Student: The target is the transcriptional regulator MntR: MKILESAEDYLESILMLKEKNGYVRSIDVATELGVTRPSVSYAMKRLRENNYILFDESDRISLTEKGLEIAERIYTRHKVLTKILVNLGVDEKTARQDACKIEHDISQESFDALLKHLYKYSDEK

The starting binder is a nanobody, numbered sequentially along its chain: QLQLVESGGGLVQAGGSMRLSCAASRNVQYFEVGWHRQAPGKQRELVAKILTDVTNYADSVKGRFTISRDNTKNTVYLQMNSLKVEDTAVYYCAAVNIATDKLYWGQGTQVTVSS

This is the structural model for those sequences.
């Protein structure tokens, strides 16, 4: 099944919140994404049914290996694209918002070229 | 979770060559991977690092050591040429996830350069 961009956003948010707070529950994802509780409940059910996430007995969310691969790819794109835009002079808030719009649609070839440029530039300073 | 396993260390004569390998348990395409070393009584120091095809080296090894990666094998290599007694150390593989900044270490491999 081709994963939808909204599902990628959910998986990214789970990864980010877990790294930030050490744990994540559905309400944390709803708050982070600005979506309703019924919407996040439906999304989490779909993600669990497709083997992207698991719930423990305390309703904490973890990523499966399948879910983690997707979450890490998208989160990496988000971080790198944000850094590139900020380095080009874009305000950090705007850069984060625009990175979210780009990260799902950019080809892997283009992203790899941008990552190489960012890393090379950063080391020269 | 990422696991790193170093191999290729051992005893080598000064002026010789040796190749270290760092095998990762998964794809490390978006990790900054590096080699560090710790000589007896010294602090651990960066030797070389690679992200994408961009490399960086400590001044003490420039021109003698080459870091490279093969993403199809999830492996990063350190080719060490013109080895000196002062290169004797435990060599550690390290990887940093560029999205999360999480750092992972291998167990290390001993390199001993004899005169």
């Amino acid at each position: 099944m081709k994963i939808l961009e909204s599902a990628e956003d959910y998986l990214e948010s789970i990864l980010m919140l877990k790294e930030k707070n050490g744990y994540v529950r559905s309400i944390d994802v709803a708050t982070e994404l600005g979506v309703t509780r019924p919407s996040v409940s439906y999304a989490m059910k779909r993600l669990r049914e497709n083997n992207y996430i698991l719930f423990d007995e305390s309703d904490r969310i973890s990523l499966t290996e399948k879910g983690l691969e997707i979450a890490e790819r998208i989160y990496t794109r988000h971080k790198v694209l944000t850094k590139i835009l900020v380095n080009l002079g874009v305000d950090e808030k705007t850069a984060r918002q625009d990175a979210c719009k780009i990260e799902h649609d950019i080809s892997q070839e283009s992203f790899d070229a941008l990552l190489k440029h960012l890393y090379k530039y950063s080391d020269e300073k | 979770q990422l696991q790193l396993v170093e191999s290729g260390g051992g005893l080598v004569q000064a002026g010789g060559s040796m190749r270290l390998s760092c095998a990762a348990s998964r794809n490390v395409q978006y990790f900054e991977v590096g080699w560090h070393r710790q000589a007896p009584g010294k602090q651990r120091e960066l030797v070389a690092k690679i992200l994408t095809d961009v490399t960086n080296y400590a001044d003490s090894v420039k021109g003698r050591f080459t870091i490279s990666r093969d993403n199809t094998k999830n492996t990063v290599y350190l080719q060490m040429n013109s080895l000196k007694v002062e290169d004797t150390a435990v060599y550690y593989c390290a990887a940093v996830n560029i999205a999360t900044d999480k750092l992972y270490w291998g167990q290390g491999t001993q390199v001993t350069v004899s005169s």

Tutor: Every structure and binding effect we discuss is computed, not measured.

Student: How would K102R change the binder's engagement with the target?

Tutor: Predicted engagement is about unchanged, so the start remains the incumbent. In CDR3, Lys102 has no steady contact, while arginine forms a salt bridge with the target's Glu19. An extra charge pair need not bring a net gain.

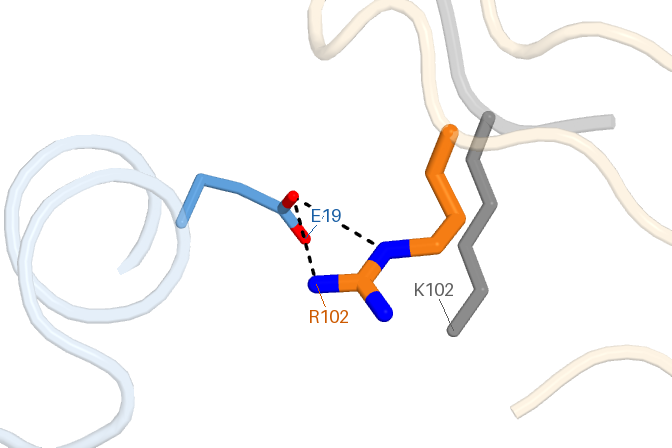
K102R beside target Glu19, with the old side chain gray, the new one orange and target residues blue. These views use one predicted model apiece and draw its polar contacts as dashes; a bond that most other predictions lack is treated as absent in the text.

Student: Does I98T do anything to binding at all?

Tutor: Yes, it strengthens predicted binding, and this variant becomes the incumbent. Ile98 in CDR3 rests against target Thr76 and Leu115. The smaller, polar threonine hydrogen-bonds to Thr76 and makes a backbone hydrogen bond with target Lys79. The pose also shifts, moving the binder's Tyr30 from target Gln108 and Phe111 to Glu69 and Glu72, so the benefit may not be purely local.

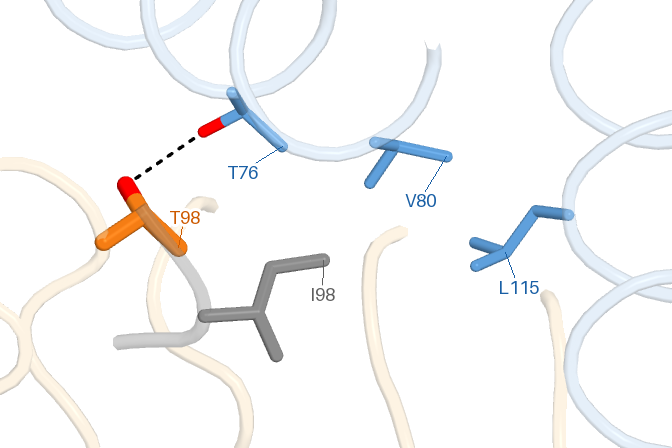
I98T with target Thr76, Val80 and Leu115.

Student: On that background, is the K102R variant a stronger binder or a weaker one?

Tutor: Neither; it is predicted to bind equivalently, and the incumbent stays. Here neither lysine nor arginine finds a lasting partner on the target.

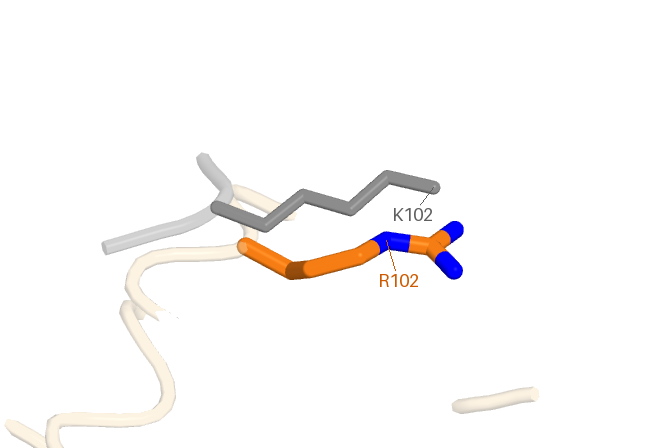
K102R, with no target residue near enough to draw.

Student: How would binding shift if the binder took on N56D?

Tutor: It is not expected to shift, so Asn56 stays. This CDR2 residue lies against target Tyr119 and hydrogen-bonds to Asp123. Aspartate keeps the tyrosine contact but trades the bond for two neighboring negative charges, at surprisingly little apparent cost.

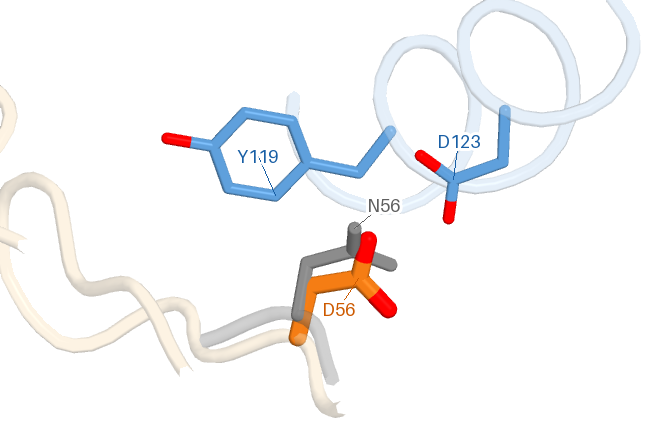
N56D with target Tyr119 and Asp123.

Student: With L51I, is binding tightened or loosened?

Tutor: Loosened, by the look of the prediction. Leu51 in CDR2 touches target Thr76 and Leu115. Isoleucine keeps Leu115 but exchanges Thr76 for Tyr119, and the binder's Tyr30 loses its hydrogen bond to target Glu69. Both side chains are hydrophobic, so shape probably matters: isoleucine branches closer to the backbone.

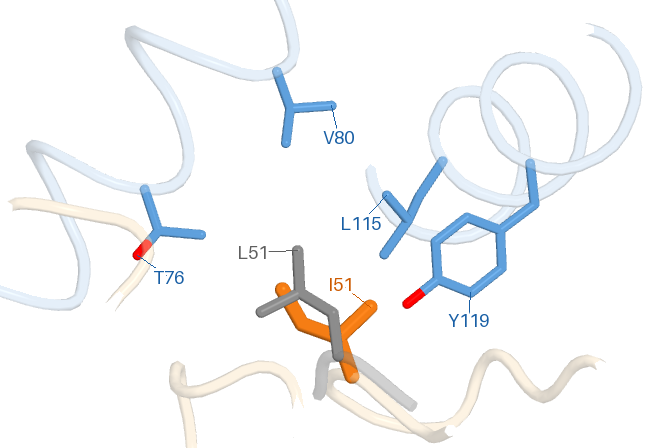
L51I with target Thr76, Val80, Leu115 and Tyr119.

Student: How would N56D+T98I+K102R change engagement?

Tutor: It weakens modelled engagement, so the incumbent still carries only I98T. Asp56 loses target Tyr119 and Asp123, Ile98 gives up threonine's hydrogen bonds, and Arg102 pairs with target Glu19. The pose shifts, returning the binder's Tyr30 toward target Gln108. Reverting position 98 is the likeliest cause, since the other substitutions are each neutral alone.

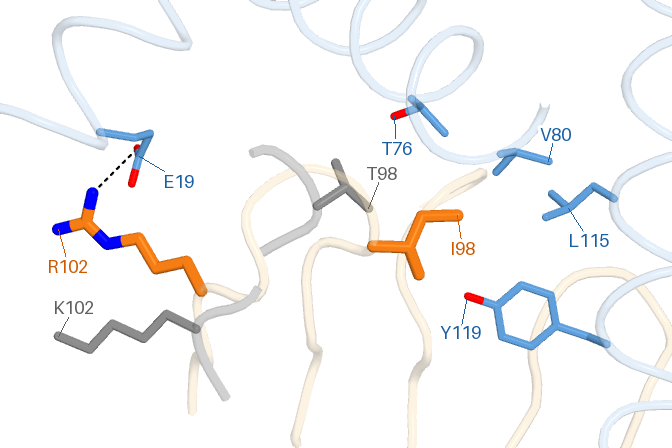
T98I and K102R with target Glu19, Thr76, Val80, Leu115 and Tyr119.

Student: Does N56H do anything to binding?

Tutor: Not really; it is predicted to be neutral and is not kept. Histidine sits against target Tyr119 and Asp123 without asparagine's hydrogen bond, again suggesting that this bond contributes little.

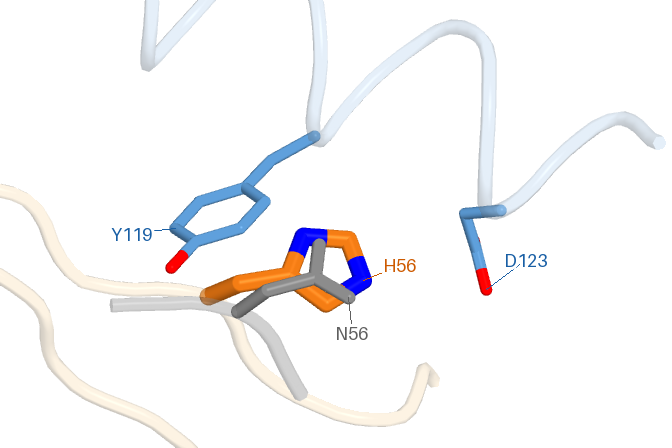
N56H with target Tyr119 and Asp123.

Student: Which better describes N56D+V96Y+T98I: stronger than the incumbent, or weaker?

Tutor: Stronger in the prediction, making it the new incumbent. Asp56 stays on target Tyr119, near Asp123's like charge. Ile98 loses threonine's hydrogen bond to target Thr76, but nestles against Thr76 and Lys79 and keeps the backbone bond. The binder's Ala99 gains its own backbone bond with Lys79, and its Lys102 pairs with target Glu19. Meanwhile, binder Tyr30 and Asp101 lose their respective bonds to target Glu69 and Lys79.

Neither valine nor tyrosine at binder position 96 steadily touches the target. Tyrosine might reshape CDR3, but no variant isolates it, so the credit belongs to the combination.

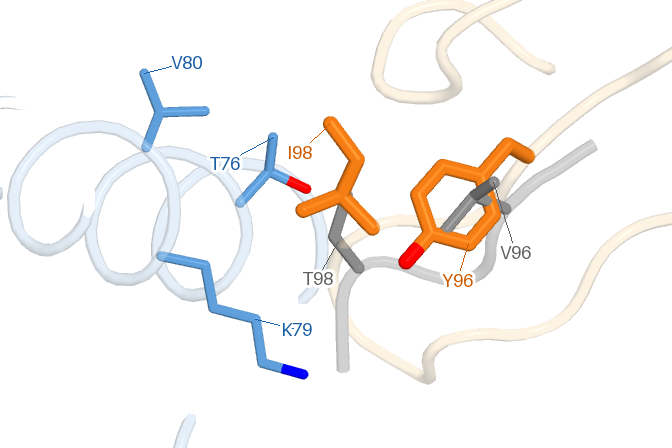
T98I and V96Y with target Thr76, Lys79 and Val80.

Student: How would binding shift with A99V?

Tutor: It would likely weaken, according to the model. Ala99 touches target Tyr75. Valine also reaches target Leu15, but loses the backbone bond with Lys79, while the binder's Ile98 leaves target Thr76 and the salt bridge to target Glu19 breaks. Bonds regained elsewhere do not compensate. The added bulk seems to unseat the loop.

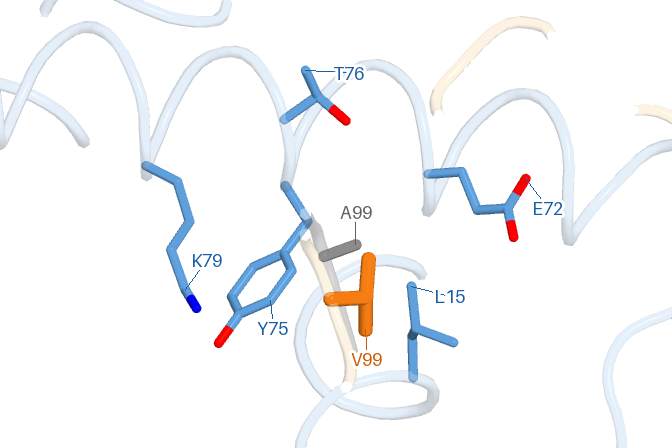
A99V with target Leu15, Glu72, Tyr75, Thr76 and Lys79.

Student: Does Y30T+A99G+D101E tighten or loosen binding?

Tutor: It loosens predicted binding greatly. Tyr30 in CDR1 lies along target Glu69, Glu72 and Arg73, with a backbone bond to Thr76. Threonine hydrogen-bonds to Glu72 but loses Glu69 and Thr76. Gly99 only grazes the target, and both CDR3 backbone bonds with target Lys79 disappear, although Glu101 forms a salt bridge with it. Lost aromatic surface and a floppier loop could both contribute.

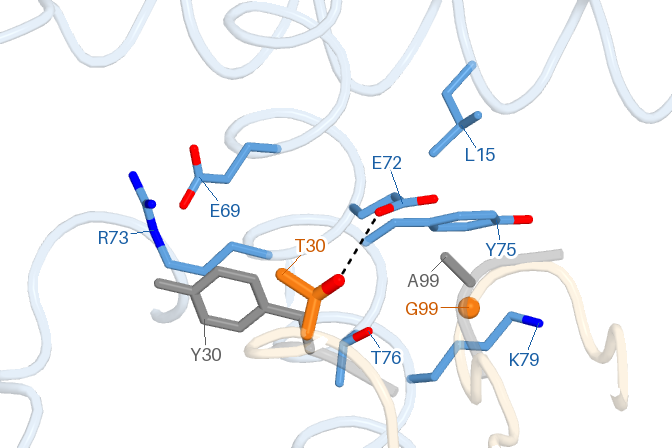
Y30T and A99G with target residues including Glu69, Glu72, Arg73, Tyr75 and Lys79.

Student: What would Y30R+L51F+D101R do to engagement?

Tutor: It weakens computed engagement sharply. It replaces the binder's well-packed Tyr30 with a flexible cation, enlarges Leu51 and reverses the charge of Asp101 near target Lys79. The variant cannot be placed reliably on the target, so contacts cannot tell us which substitution does the damage.

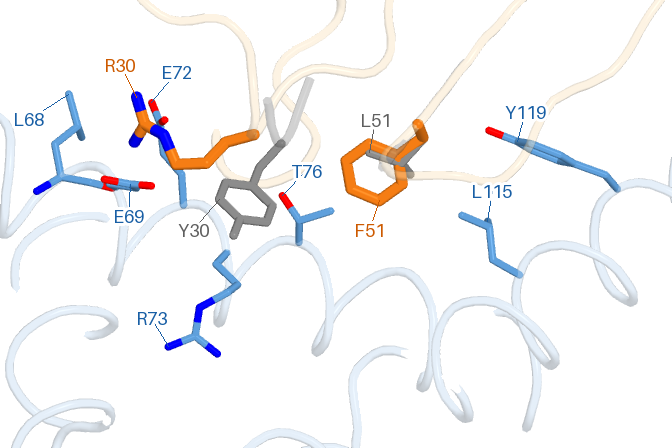
Y30R and L51F, with the variant laid onto the earlier pose, near target residues including Glu72, Arg73, Thr76 and Leu115.

Student: Does L51I do anything in the present incumbent?

Tutor: Yes, it again weakens predicted binding. Isoleucine makes the same exchange of target Thr76 for Tyr119, and this time the binder's Tyr30 loses contact with target Glu72. The preference for leucine holds in both backgrounds.

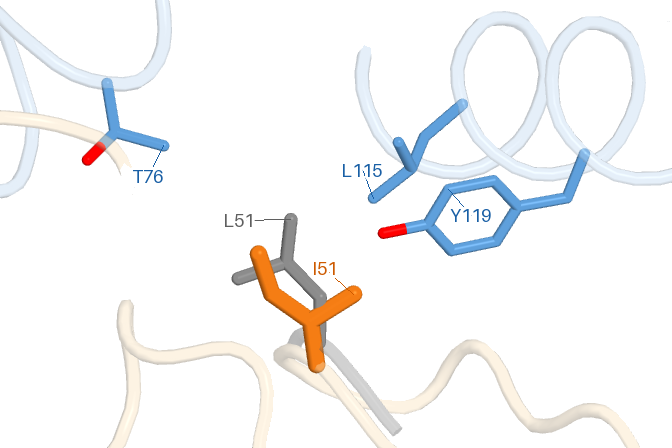
L51I with target Thr76, Leu115 and Tyr119.

Student: Is the R26Q variant a stronger binder or a weaker one?

Tutor: A far weaker one, as modelled. Arg26 in CDR1 forms a salt bridge with target Glu72. The shorter, uncharged glutamine hardly reaches it, and the binder adopts a different pose. This charge pair appears to anchor the binder's orientation.

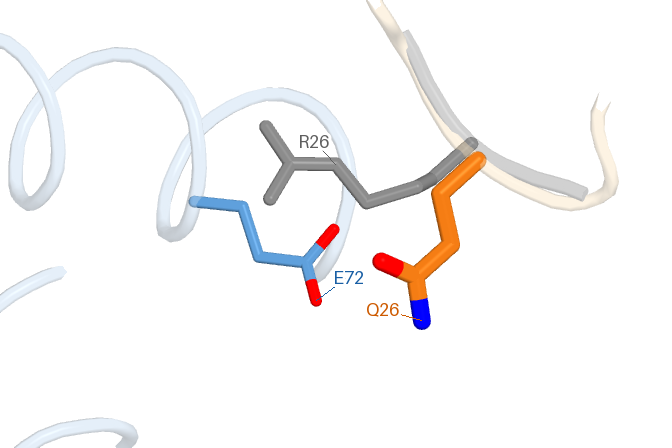
R26Q beside target Glu72, with the old binder laid onto the new pose.

Student: How would binding shift if the binder took on A99I?

Tutor: It is expected to weaken greatly. Isoleucine loses alanine's contact with target Tyr75 and the backbone bond with Lys79, merely brushing Thr76 and Lys79. The binder's Ile98 also stops packing against Lys79, and the bridge to target Glu19 goes. As with valine, a branched side chain seems not to fit.

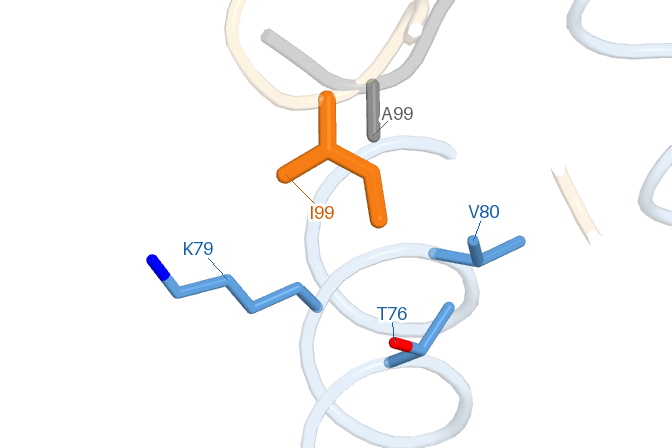
A99I with target Thr76, Lys79 and Val80, the old binder laid onto the new pose.

Student: With E32V, is binding tightened or loosened?

Tutor: Loosened, going by the prediction. Glu32 in CDR1 hydrogen-bonds to target Tyr119. Valine's short, nonpolar side chain cannot make that bond and scarcely meets the tyrosine, which plausibly explains the loss.

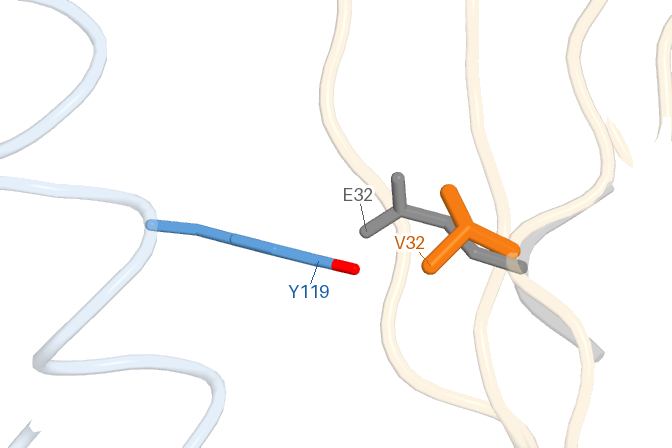
E32V beside target Tyr119.

Student: How would Y30I change engagement?

Tutor: It weakens predicted engagement, and the incumbent stands. Isoleucine keeps target Glu72 and Arg73 but loses Glu69 and the backbone bond with Thr76. CDR3 also adjusts, exchanging a salt bridge with target Glu19 for one with Lys79. A compact hydrophobic group apparently cannot replace tyrosine's long, polar-tipped ring.

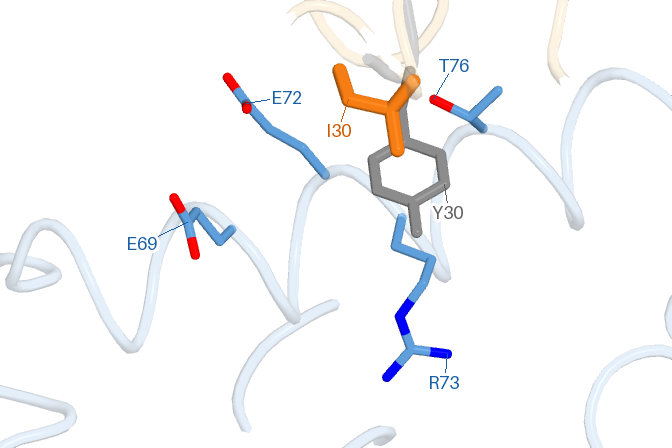
Y30I with target Glu69, Glu72, Arg73 and Thr76.

Student: Does Q29Y do anything to binding at all?

Tutor: Yes, it strengthens modelled binding and is kept. In CDR1, Gln29 only skims target Glu69, and Tyr29 only skims target Gln108, so the effect is probably indirect. The neighboring Tyr30 leaves target Glu72, settles against Thr76 and hydrogen-bonds to Gln108, while the binder's Ala99 picks up contact with Glu72.

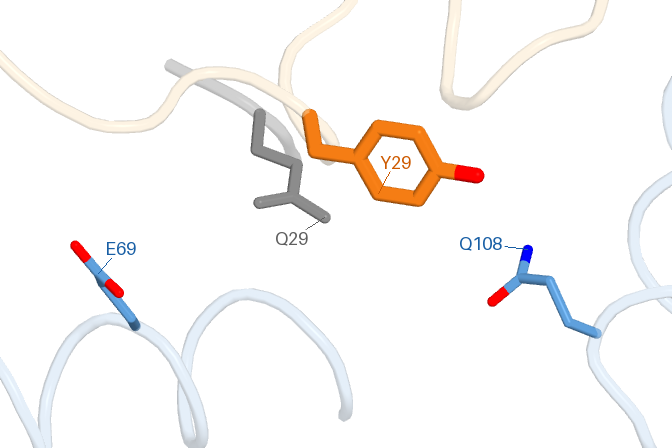
Q29Y with target Glu69 and Gln108.

Student: Which variant ranks best overall?

Tutor: That one, carrying Q29Y+N56D+V96Y relative to the start, with position 98 back to isoleucine. It is predicted to bind far better than the start, with a confidently modelled interface: QLQLVESGGGLVQAGGSMRLSCAASRNVYYFEVGWHRQAPGKQRELVAKILTDVTDYADSVKGRFTISRDNTKNTVYLQMNSLKVEDTAVYYCAAYNIATDKLYWGQGTQVTVSS

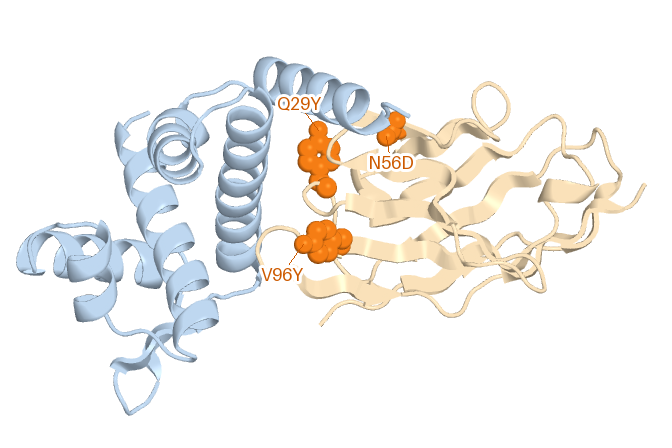
The final complex, with the target pale blue, the binder pale orange and side chains that differ from the start as orange spheres.

Student: So what does this target want from a binder?

Tutor: The predictions favor all three loops meeting its helices. In CDR1, they favor Arg26 pairing with target Glu72, Tyr30 lying on target Arg73 and Thr76 while hydrogen-bonding to Arg77 and Gln108, and Glu32 bonding to target Tyr119. In CDR2, they favor Leu51 against target Leu115, while position 56 accepts asparagine, aspartate or histidine. In CDR3, they favor backbone bonds with target Lys79, alanine at 99, and threonine or isoleucine at 98 depending on the surrounding sequence. The best binder also has tyrosines at 29 and 96, which make little direct contact.

They argue against removing the binder's charge at 26, its ring at 30 or its hydrogen bond at 32, and against branching near the backbone at 51 or 99. They also give no reason to count on an added salt bridge alone.